# Designing an antibody Fv against a DUF1832 domain-containing protein

Target, a DUF1832 domain-containing protein from Bacillaceae (possibly a single domain of it): MAGMKLSKNGFEILQRVMAELEMERPDVLRLAFAKGLTESELIQEREKEEMANIDIPVSVIAKGDDIVLIKHLLIDKVQTQINDEALDKLIISCIEQGLEIMNEELNQLTGADSYFFYLLEKHGIA

Starting Fv, heavy and light chains: VH: QVQLQESGPGLVKPSETLSLTCTVSGGLISKSLLSWIRQPPGKGLEWIGYIFGFWLRMYNPSLKSRVTISVDTAKNQFSLNLNSVTAADTAVYYCARLLVGYSESSGHYEIEHVWGQGTPVTVSS VL: DIVMTQSPLSLPVTPGEPASMSCRSSQSLLHSKGKDLLDWYLQKPGQSPQLLIYLASNRASGVSDRFSGSGSGTNFTLKISRVEAEDVGVYYCMQIKKPRFTFGPGTKVDIK

Structure prediction before any mutation:
């Protein structure tokens, strides 16, 4: 029961990315979190919107000591202390914003382009 | 140029954890796709998994419950842990680093995929 | 997962003669900039795999021009114009179109 709620629009994008990459839901959610955290200028709590019938446990993003690291990364991003309730909201906001970013990237690709190869080129520069 | 070298024990007892380290020289490992691959005796190549920067962490589904890949940027190393090994995990283990780049001056995508020399691991009592 | 197959699985060759082998994928590997997302590797006896051909047709640095790759979509060919003894080994194709990389089973090239 206790989990983060994904918006209906976010869920549709999630399914699109899962199909495009042929990746399982947890892996796409982690990718979306990473893109939201690193590529958004601001991470904002979400306003009221239609919600999908899906609960995402925080353990999908981080377990144990990893949650402490995630919290510190979010504190650095938003420049304020985060309580447990705000942490969950910011994690889901990163995921939602990351999905929106990925959707825009997919919209810019031509029909034959591989999104995975796009990601390798975009993020693989040493 | 960039070179990779696997290190770790060559013999591991059943039910224990296999731990290997890949040391990268001649280049930094940040923002790289860093993978582990294995090859059982007389068999083909099998991806174990990889880390691609902060964005992707992928594991072979058949191994996912037992495998962890980690990165130590300060030491320019990445590691493999494979828990609860059996004789079926006997193989040569390779680390590898993949880069993809588009050169606008040449108009070409270029791929660099460098593998280590491999380290044989035997699981035996 | 994209399933990769290779034929023949065993290819006996005579030095000085040409050799050819194929790789098939269960899905198109075509990328829109005219690139197919398929790489070829050679694993010589006792060595690690080495990249020969990337993106279906481009020779990696230091690879002899006796090697050439061709094909598109789901069918790919690797050719050796004149086999040398040093070409012995197992040739693998691999796709990078999807995050779960997959290899073909390999074509073992041996001298007759």
């Amino acid at each position: 029961m206790a989990g983060m709620k994904l918006s209906k629009n976010g869920f549709e994008i999630l399914q699109r990315v899962m199909a495009e990459l042929e990746m399982e839901r947890p892996d796409v959610l982690r990718l979306a979190f990473a893109k939201g955290l690193t590529e958004s200028e601001l991470i904002q709590e979400r306003e009221k919107e239609e919600m999908a019938n899906i609960d995402i446990p925080v353990s999908v993003i981080a377990k144990g000591d990893d949650i402490v690291l995630i919290k510190h990364l979010l504190i650095d991003k938003v420049q304020t202390q985060i309580n447990d309730e705000a942490l969950d909201k910011l994690i889901i906001s990163c995921i939602e914003q990351g999905l929106e970013i990925m959707n825009e990237e997919l919209n810019q690709l031509t029909g034959a382009d591989s999104y995975f190869f796009y990601l390798l080129e975009k993020h693989g520069i040493a | 140029q960039v070179q990779l070298q696997e290190s770790g024990p060559g013999l591991v007892k059943p039910s224990e954890t296999l731990s290997l380290t890949c040391t990268v020289s001649g280049g930094l490992i940040s923002k790289s796709l860093l993978s582990w691959i294995r090859q059982p005796p007389g068999k083909g190549l099998e991806w174990i998994g990889y880390i691609f920067g902060f964005w992707l962490r992928m594991y072979n589904p058949s191994l996912k419950s037992r495998v962890t890949i980690s990165v130590d940027t300060a030491k320019n190393q990445f590691s493999l842990n494979l828990n609860s090994v059996t004789a079926a995990d006997t193989a040569v283990y390779y680390c590898a680093r993949l880069l993809v780049g588009y050169s606008e001056s040449s108009g070409h995508y270029e791929i660099e995929h460098v593998w280590g020399q491999g380290t044989p691991v035997t699981v035996s009592s | 997962d994209i399933v990769m197959t290779q034929s023949p699985l065993s290819l006996p060759v005579t030095p000085g003669e040409p050799a050819s082998m194929s790789c098939r994928s269960s899905q198109s590997l075509l990328h829109s900039k005219g690139k197919d997302l398929l790489d070829w590797y050679l694993q010589k006896p006792g060595q690690s795999p080495q990249l020969l051909i990337y993106l279906a047709s481009n020779r990696a640095s230091g690879v002899s021009d006796r090697f050439s790759g061709s094909g598109s979509g789901t069918n790919f060919t690797l050719k050796i114009s004149r086999v040398e003894a040093e070409d012995v080994g197992v040739y693998y194709c691999m796709q990078i179109k999807k995050p779960r990389f997959t290899f073909g089973p390999g074509t073992k090239v041996d001298i007759k």

The site was mostly helical, taking in target residues between E20 and T38, I70 and L73, and the C-terminal stretch from T110 onward. Numbering is sequential along each chain. Antibody residues are labelled heavy or light, and all others belong to the target. Every structure and binding effect described here was computed and would need confirming by experiment.

## 1. Light S32->T/L37->Y

This candidate was predicted to bind worse than the parent sequence, initially the starting Fv. In CDR-L1, light T32 exchanged serine's hydrogen bond to target D113 for one to the G111 backbone, while light Y37 lay against F117 as leucine had. A salt bridge between heavy K64 and target D27 also disappeared.

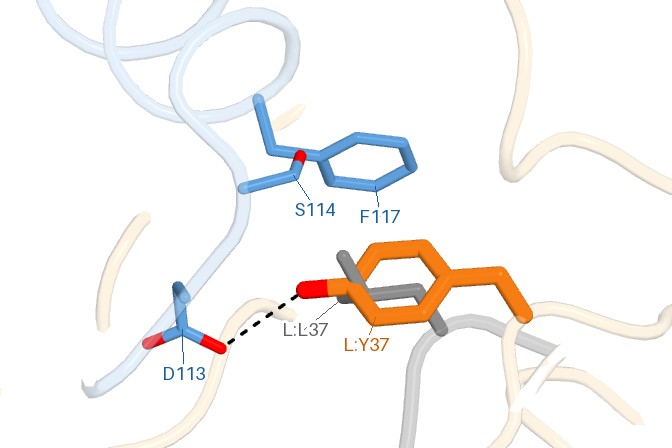
Light L37->Y beside target D113, S114 and F117, with the old side chain gray, the new one orange and target residues blue. Dashes in these pictures mark polar contacts in a single prediction; some don't hold up in repeat predictions, and the text doesn't count them.

## 2. Heavy W55->N/light K98->I

The pair came out far behind in the prediction, and no reliable binding pose emerged. Heavy W55 in CDR-H2 had rested on target H123. Light K98 in CDR-L3 had formed a salt bridge with E22 and a hydrogen bond to the E20 backbone, neither possible for an isoleucine side chain. Either loss could have mattered.

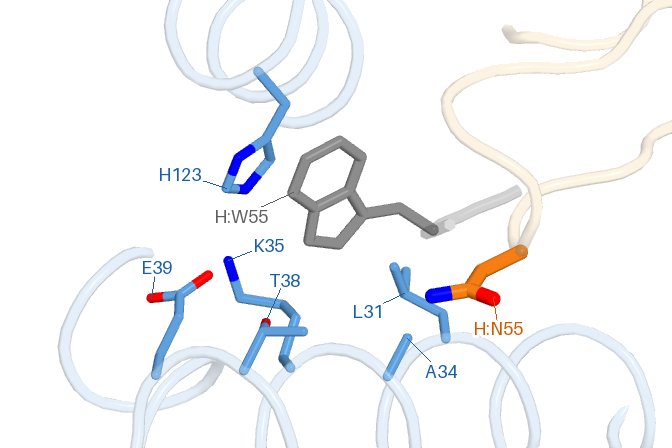
Heavy W55->N, laid onto the parent's pose, near target L31, A34, K35 and H123.

## 3. Heavy L33->I/L56->F

These mutations were predicted to be deleterious. Heavy I33 in CDR-H1 made firmer contact with target L120, but heavy F56 in CDR-H2 lost F116, keeping M23 and L31. A rigid ring may have suited this hydrophobic patch less well than branched leucine.

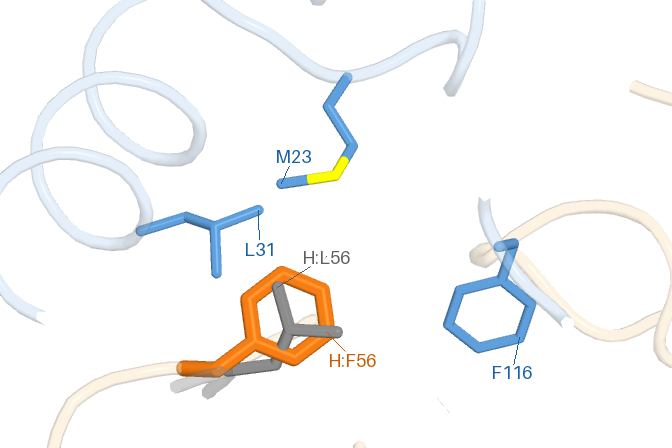
Heavy L56->F with target M23, L31 and F116.

## 4. Heavy L56->M/light H31->Y

The prediction placed this candidate behind the parent sequence. Heavy M56 retained target M23 and F116 but lost L31, so methionine also covered the patch incompletely. Light Y31 in CDR-L1 still touched D113, S114 and F117, but lacked histidine's hydrogen bond to the S114 backbone.

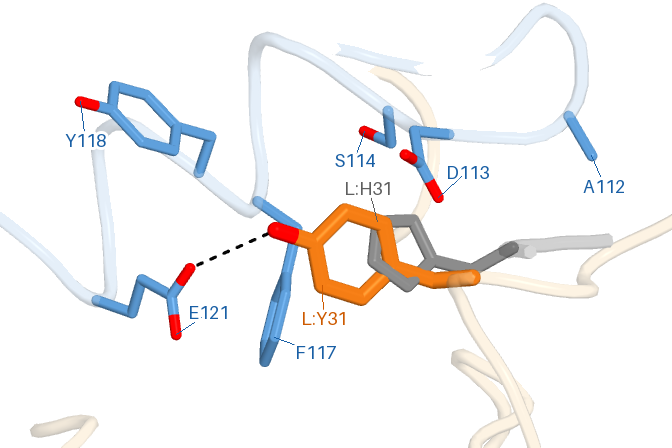
Light H31->Y with target D113, S114 and F117.

## 5. Light H31->Q/S32->F

Binding was predicted to be worse. Light Q31 gave up histidine's contacts, leaving a hydrogen bond between its backbone and that of target A112. Light F32 packed against D113, F117 and Y118 but lost serine's bond to D113. The added nonpolar contact apparently did not compensate.

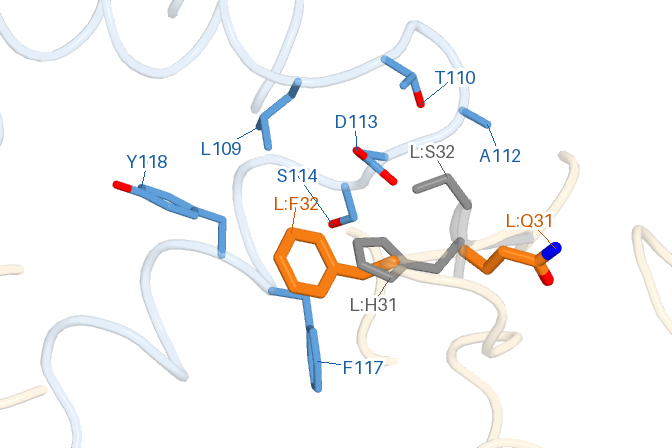
Light H31->Q/S32->F near target A112, D113, S114, F117 and Y118.

## 6. Light Q27->N/K98->N

This candidate came out behind in the prediction. Light N27 in CDR-L1, shorter than glutamine, no longer bonded to target E22. Light N98 hydrogen-bonded to E22 but lost lysine's salt bridge and its bond to the E20 backbone. Light R100 formed a substitute bridge to E22, seemingly not enough.

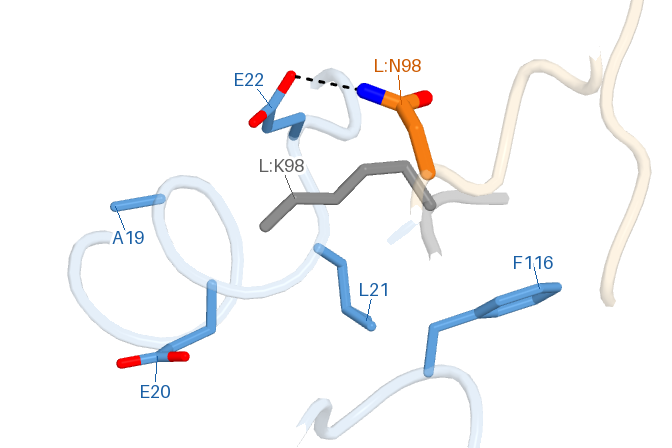
Light K98->N beside target E20, L21 and E22.

## 7. Heavy W55->F/light L30->H

The pair was predicted to bind better and became the parent sequence. Heavy F55 kept tryptophan's contact with target H123 and added L31, A34 and K35, suggesting that the smaller ring fitted more closely between the helices. Light residue 30 in CDR-L1 only grazed A112 before and after. The heavy mutation was thus the likelier cause, though it was not tested alone.

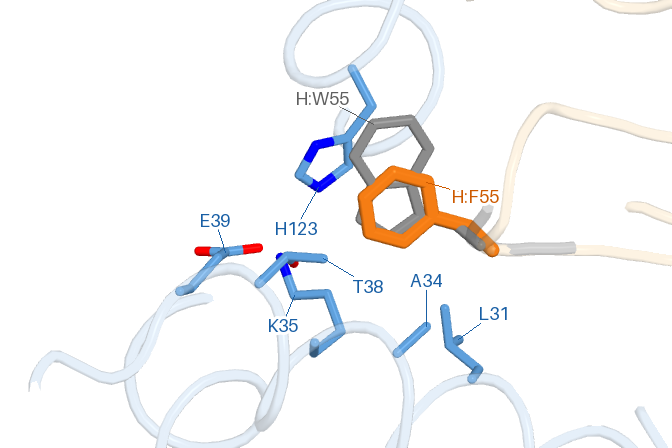
Heavy W55->F among target L31, A34, K35 and H123.

## 8. Heavy M58->P/light Q27->H

These mutations were predicted to be strongly deleterious. Heavy P58 in CDR-H2 scarcely reached target M23, which methionine had packed against, and nearby heavy F54 lost F33, A34 and L37. Proline's constrained backbone may have distorted the loop. Light Q27 had only brushed E22 in this parent, and histidine made no lasting contact.

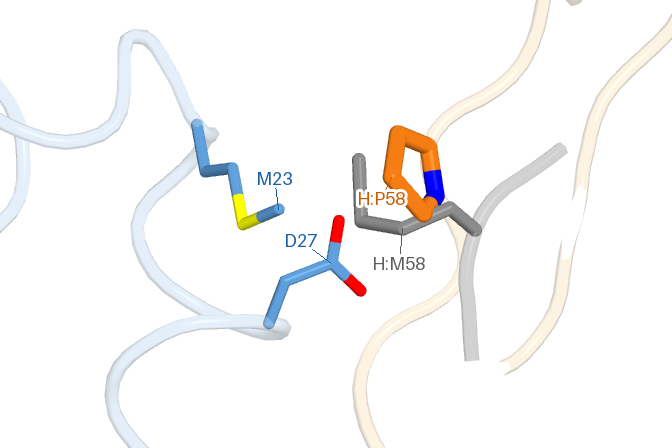
Heavy M58->P near target M23 and D27.

## 9. Heavy F55->V/light F101->G

The candidate was predicted to bind worse. Heavy V55 touched target R30 in place of phenylalanine's partners, and heavy F54 lost F33 and A34. In CDR-L3, light G101 had no side chain to continue the contact with F116. Both mutations removed hydrophobic bulk, a plausible cause.

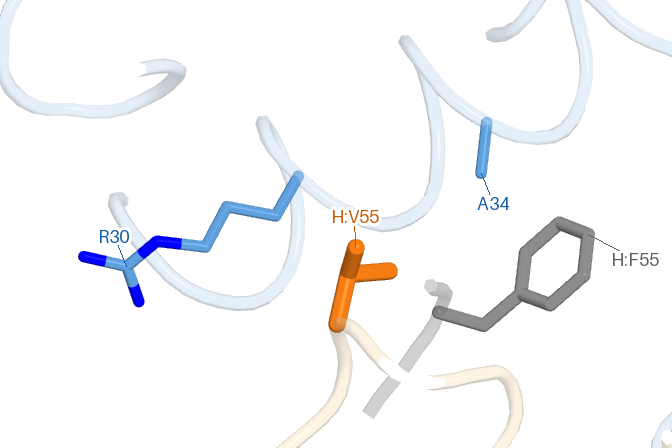
Heavy F55->V near target R30 and A34, with the old binder laid onto the new pose.

## 10. Heavy K31->G/G101->R

This pair came out ahead in the prediction and was carried forward. Heavy K31 in CDR-H1 had lain against target G124 and I125, whereas glycine formed a backbone-to-backbone hydrogen bond with I125. Heavy L99 gained contacts with G124 and A126, so removing the lysine may have let the target's tail settle closer. Heavy residue 101 in CDR-H3 made no persistent contact in either form, leaving its contribution unclear.

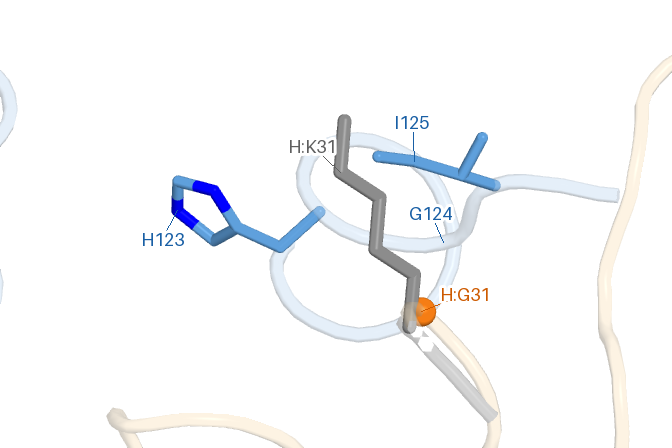
Heavy K31->G beside target H123, G124 and I125.

## 11. Heavy R101->V/light H30->Y

The mutations were predicted to be neutral, and the parent sequence was retained. Heavy V101 reached target A126 while heavy L99 lost it, and light Y30 packed against A112, which histidine had only skimmed. These peripheral contacts brought no evident net gain.

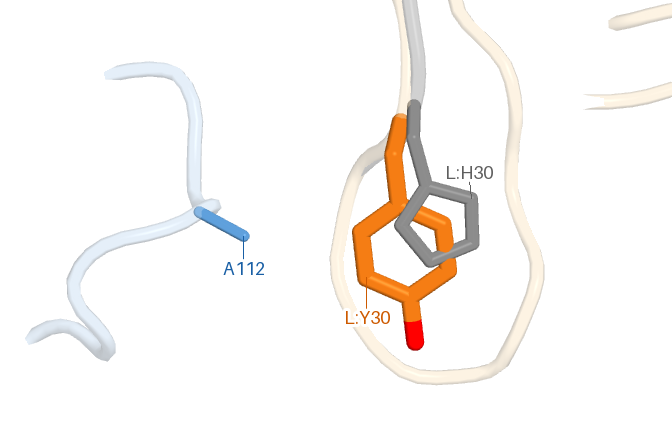
Light H30->Y beside target A112.

## 12. Light L55->I/P99->D

This candidate was predicted to bind far worse. Light I55 in CDR-L2 nearly lost leucine's contact with target F117. Light P99 in CDR-L3 had nestled against L21, M23 and F116, and aspartate kept only F116. Placing a charge on this nonpolar surface was probably costly, as freeing the loop's backbone may have been.

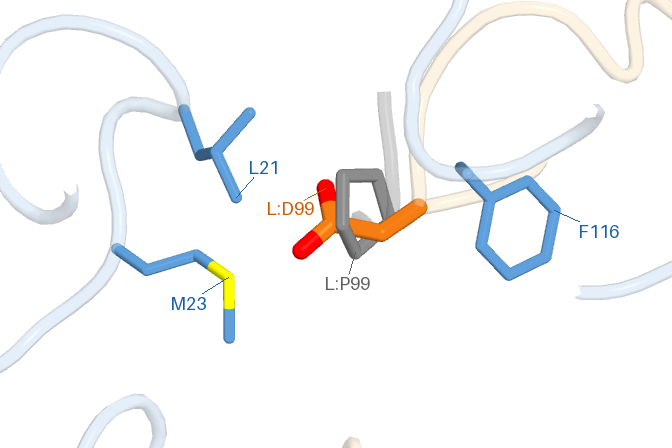
Light P99->D with target L21, M23 and F116.

## 13. Light S32->M/K98->N

The prediction put this pair behind. Light M32 retained a backbone hydrogen bond to target D113 but replaced serine's side-chain bond with packing. Light N98 again bonded to E22 without the salt bridge or the link to E20. Both mutations weakened polar pairing with acidic residues, which may explain the result.

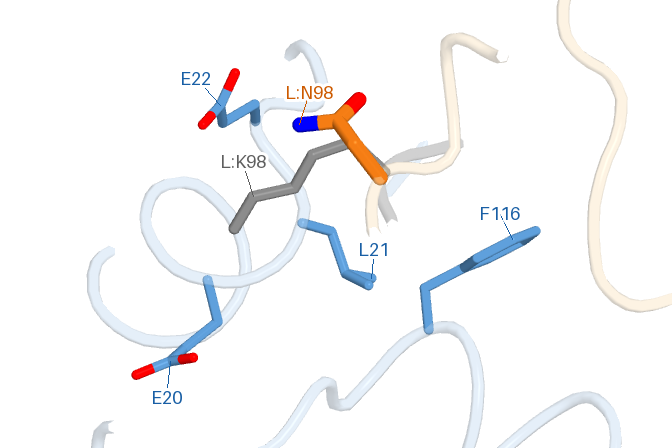
Light K98->N near target E20, L21 and E22.

## 14. Heavy F52->L/F55->D

These CDR-H2 mutations were predicted to be deleterious. Heavy L52 held target L120 and H123 but lost L119 and G124. Heavy D55 gained a hydrogen bond to H123, yet lost K35 and brought its negative charge close to E39. Reduced aromatic coverage and repulsion could both have contributed.

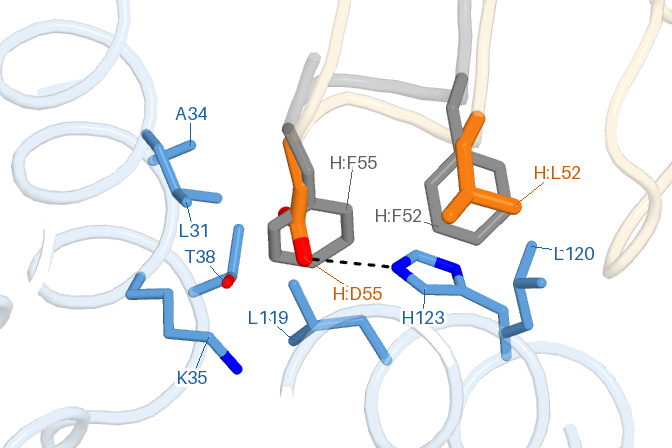
Heavy F52->L/F55->D among target L31, A34, K35, L119, L120 and H123.

## 15. Heavy F52->P/light P99->K

The candidate came out far behind in the prediction. Heavy P52 kept none of phenylalanine's contacts with the target's last helix. Light K99 bonded to the E22 backbone and still touched M23 and F116, but lost L21. The binding pose shifted, suggesting that one or both original residues had helped to position the antibody.

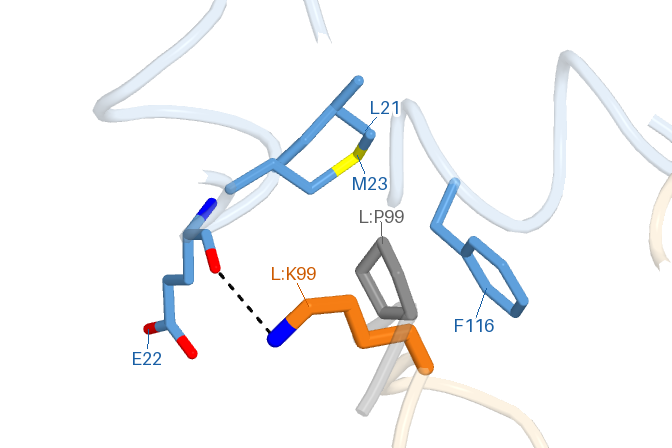
Light P99->K with target L21, E22, M23 and F116.

## 16. Heavy Y50->V/light L55->E

Binding was predicted to be far worse, with no dependable pose. Heavy Y50 in CDR-H2 had packed against target F116, and light L55 against F117. Shrinking the first and charging the second probably undermined the nonpolar cover of these adjacent rings.

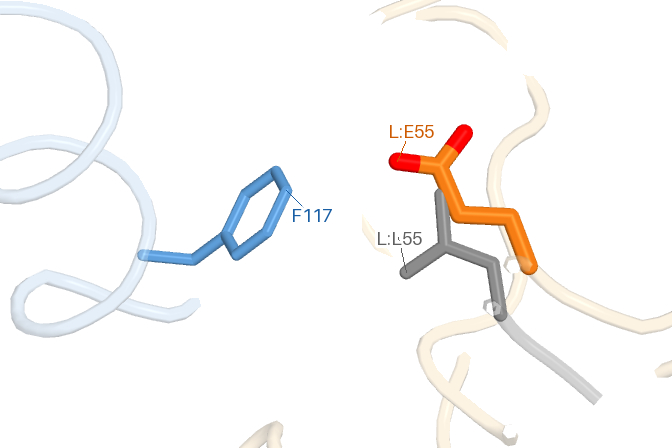
Light L55->E beside target F117.

## 17. Heavy L99->I/light F101->L

The pair was predicted to be beneficial and was kept. Heavy I99 in CDR-H3 touched target I125 instead of G124 and A126, and heavy L33 gained contact with L120. Light L101 preserved the contact with F116 that glycine had lost. Better hydrophobic fit was a plausible reason, though neither mutation could be credited separately.

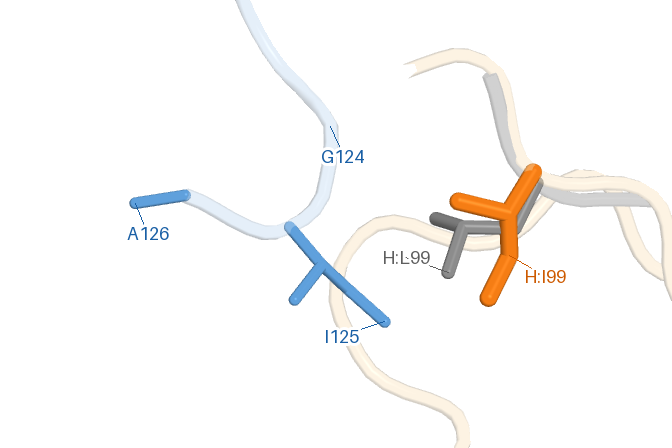
Heavy L99->I with target G124, I125 and A126.

## The resulting design

The best design combined heavy K31->G/W55->F/L99->I/G101->R with light L30->H/F101->L. It was predicted to bind far better than the starting Fv, and its interface was modelled with confidence.

Final sequence: VH: QVQLQESGPGLVKPSETLSLTCTVSGGLISGSLLSWIRQPPGKGLEWIGYIFGFFLRMYNPSLKSRVTISVDTAKNQFSLNLNSVTAADTAVYYCARLIVRYSESSGHYEIEHVWGQGTPVTVSS VL: DIVMTQSPLSLPVTPGEPASMSCRSSQSLHHSKGKDLLDWYLQKPGQSPQLLIYLASNRASGVSDRFSGSGSGTNFTLKISRVEAEDVGVYYCMQIKKPRLTFGPGTKVDIK

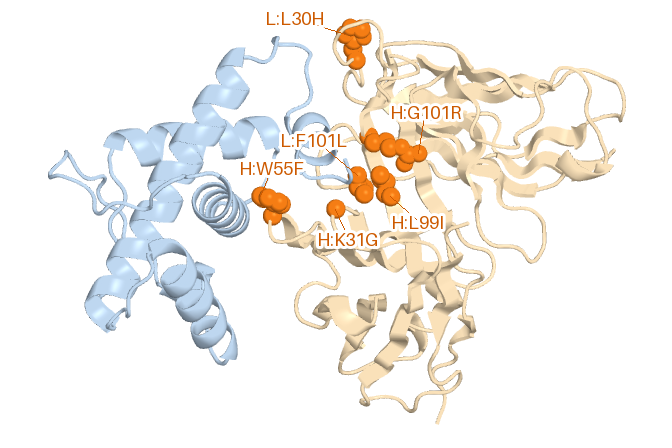
The final complex, with the target pale blue, the binder pale orange and side chains that differ from the start as orange spheres.

## What the target wants from a binder

Because mutations came in pairs, preferences at single positions remain inferences. The predictions favored a hydrophobic CDR-H2: heavy F52 on target L119, L120, H123 and G124; heavy F54 on F33, A34, L37, I70 and L73; heavy F55 on L31, A34, K35 and H123; and heavy L56 and M58 around M23. They also favored nonpolar cover for target F116, from heavy Y50 and L56 and light P99 and L101, and for F117, from heavy V100 and Y109 and light L37, L55 and I96.

At the polar edge, the favored partners were positively charged light K98 for target E22, light H31 for the S114 backbone and small, hydrogen-bonding light S32 for D113. Near the target's tail, the preferred designs carried glycine at heavy 31 and a branched hydrophobic residue at heavy 99.

The predictions argued against proline at heavy 52 or 58, charge at heavy 55 or light 55 or 99, stripping side chains from the hydrophobic contacts, and trading the polar edge's bonds for extra bulk.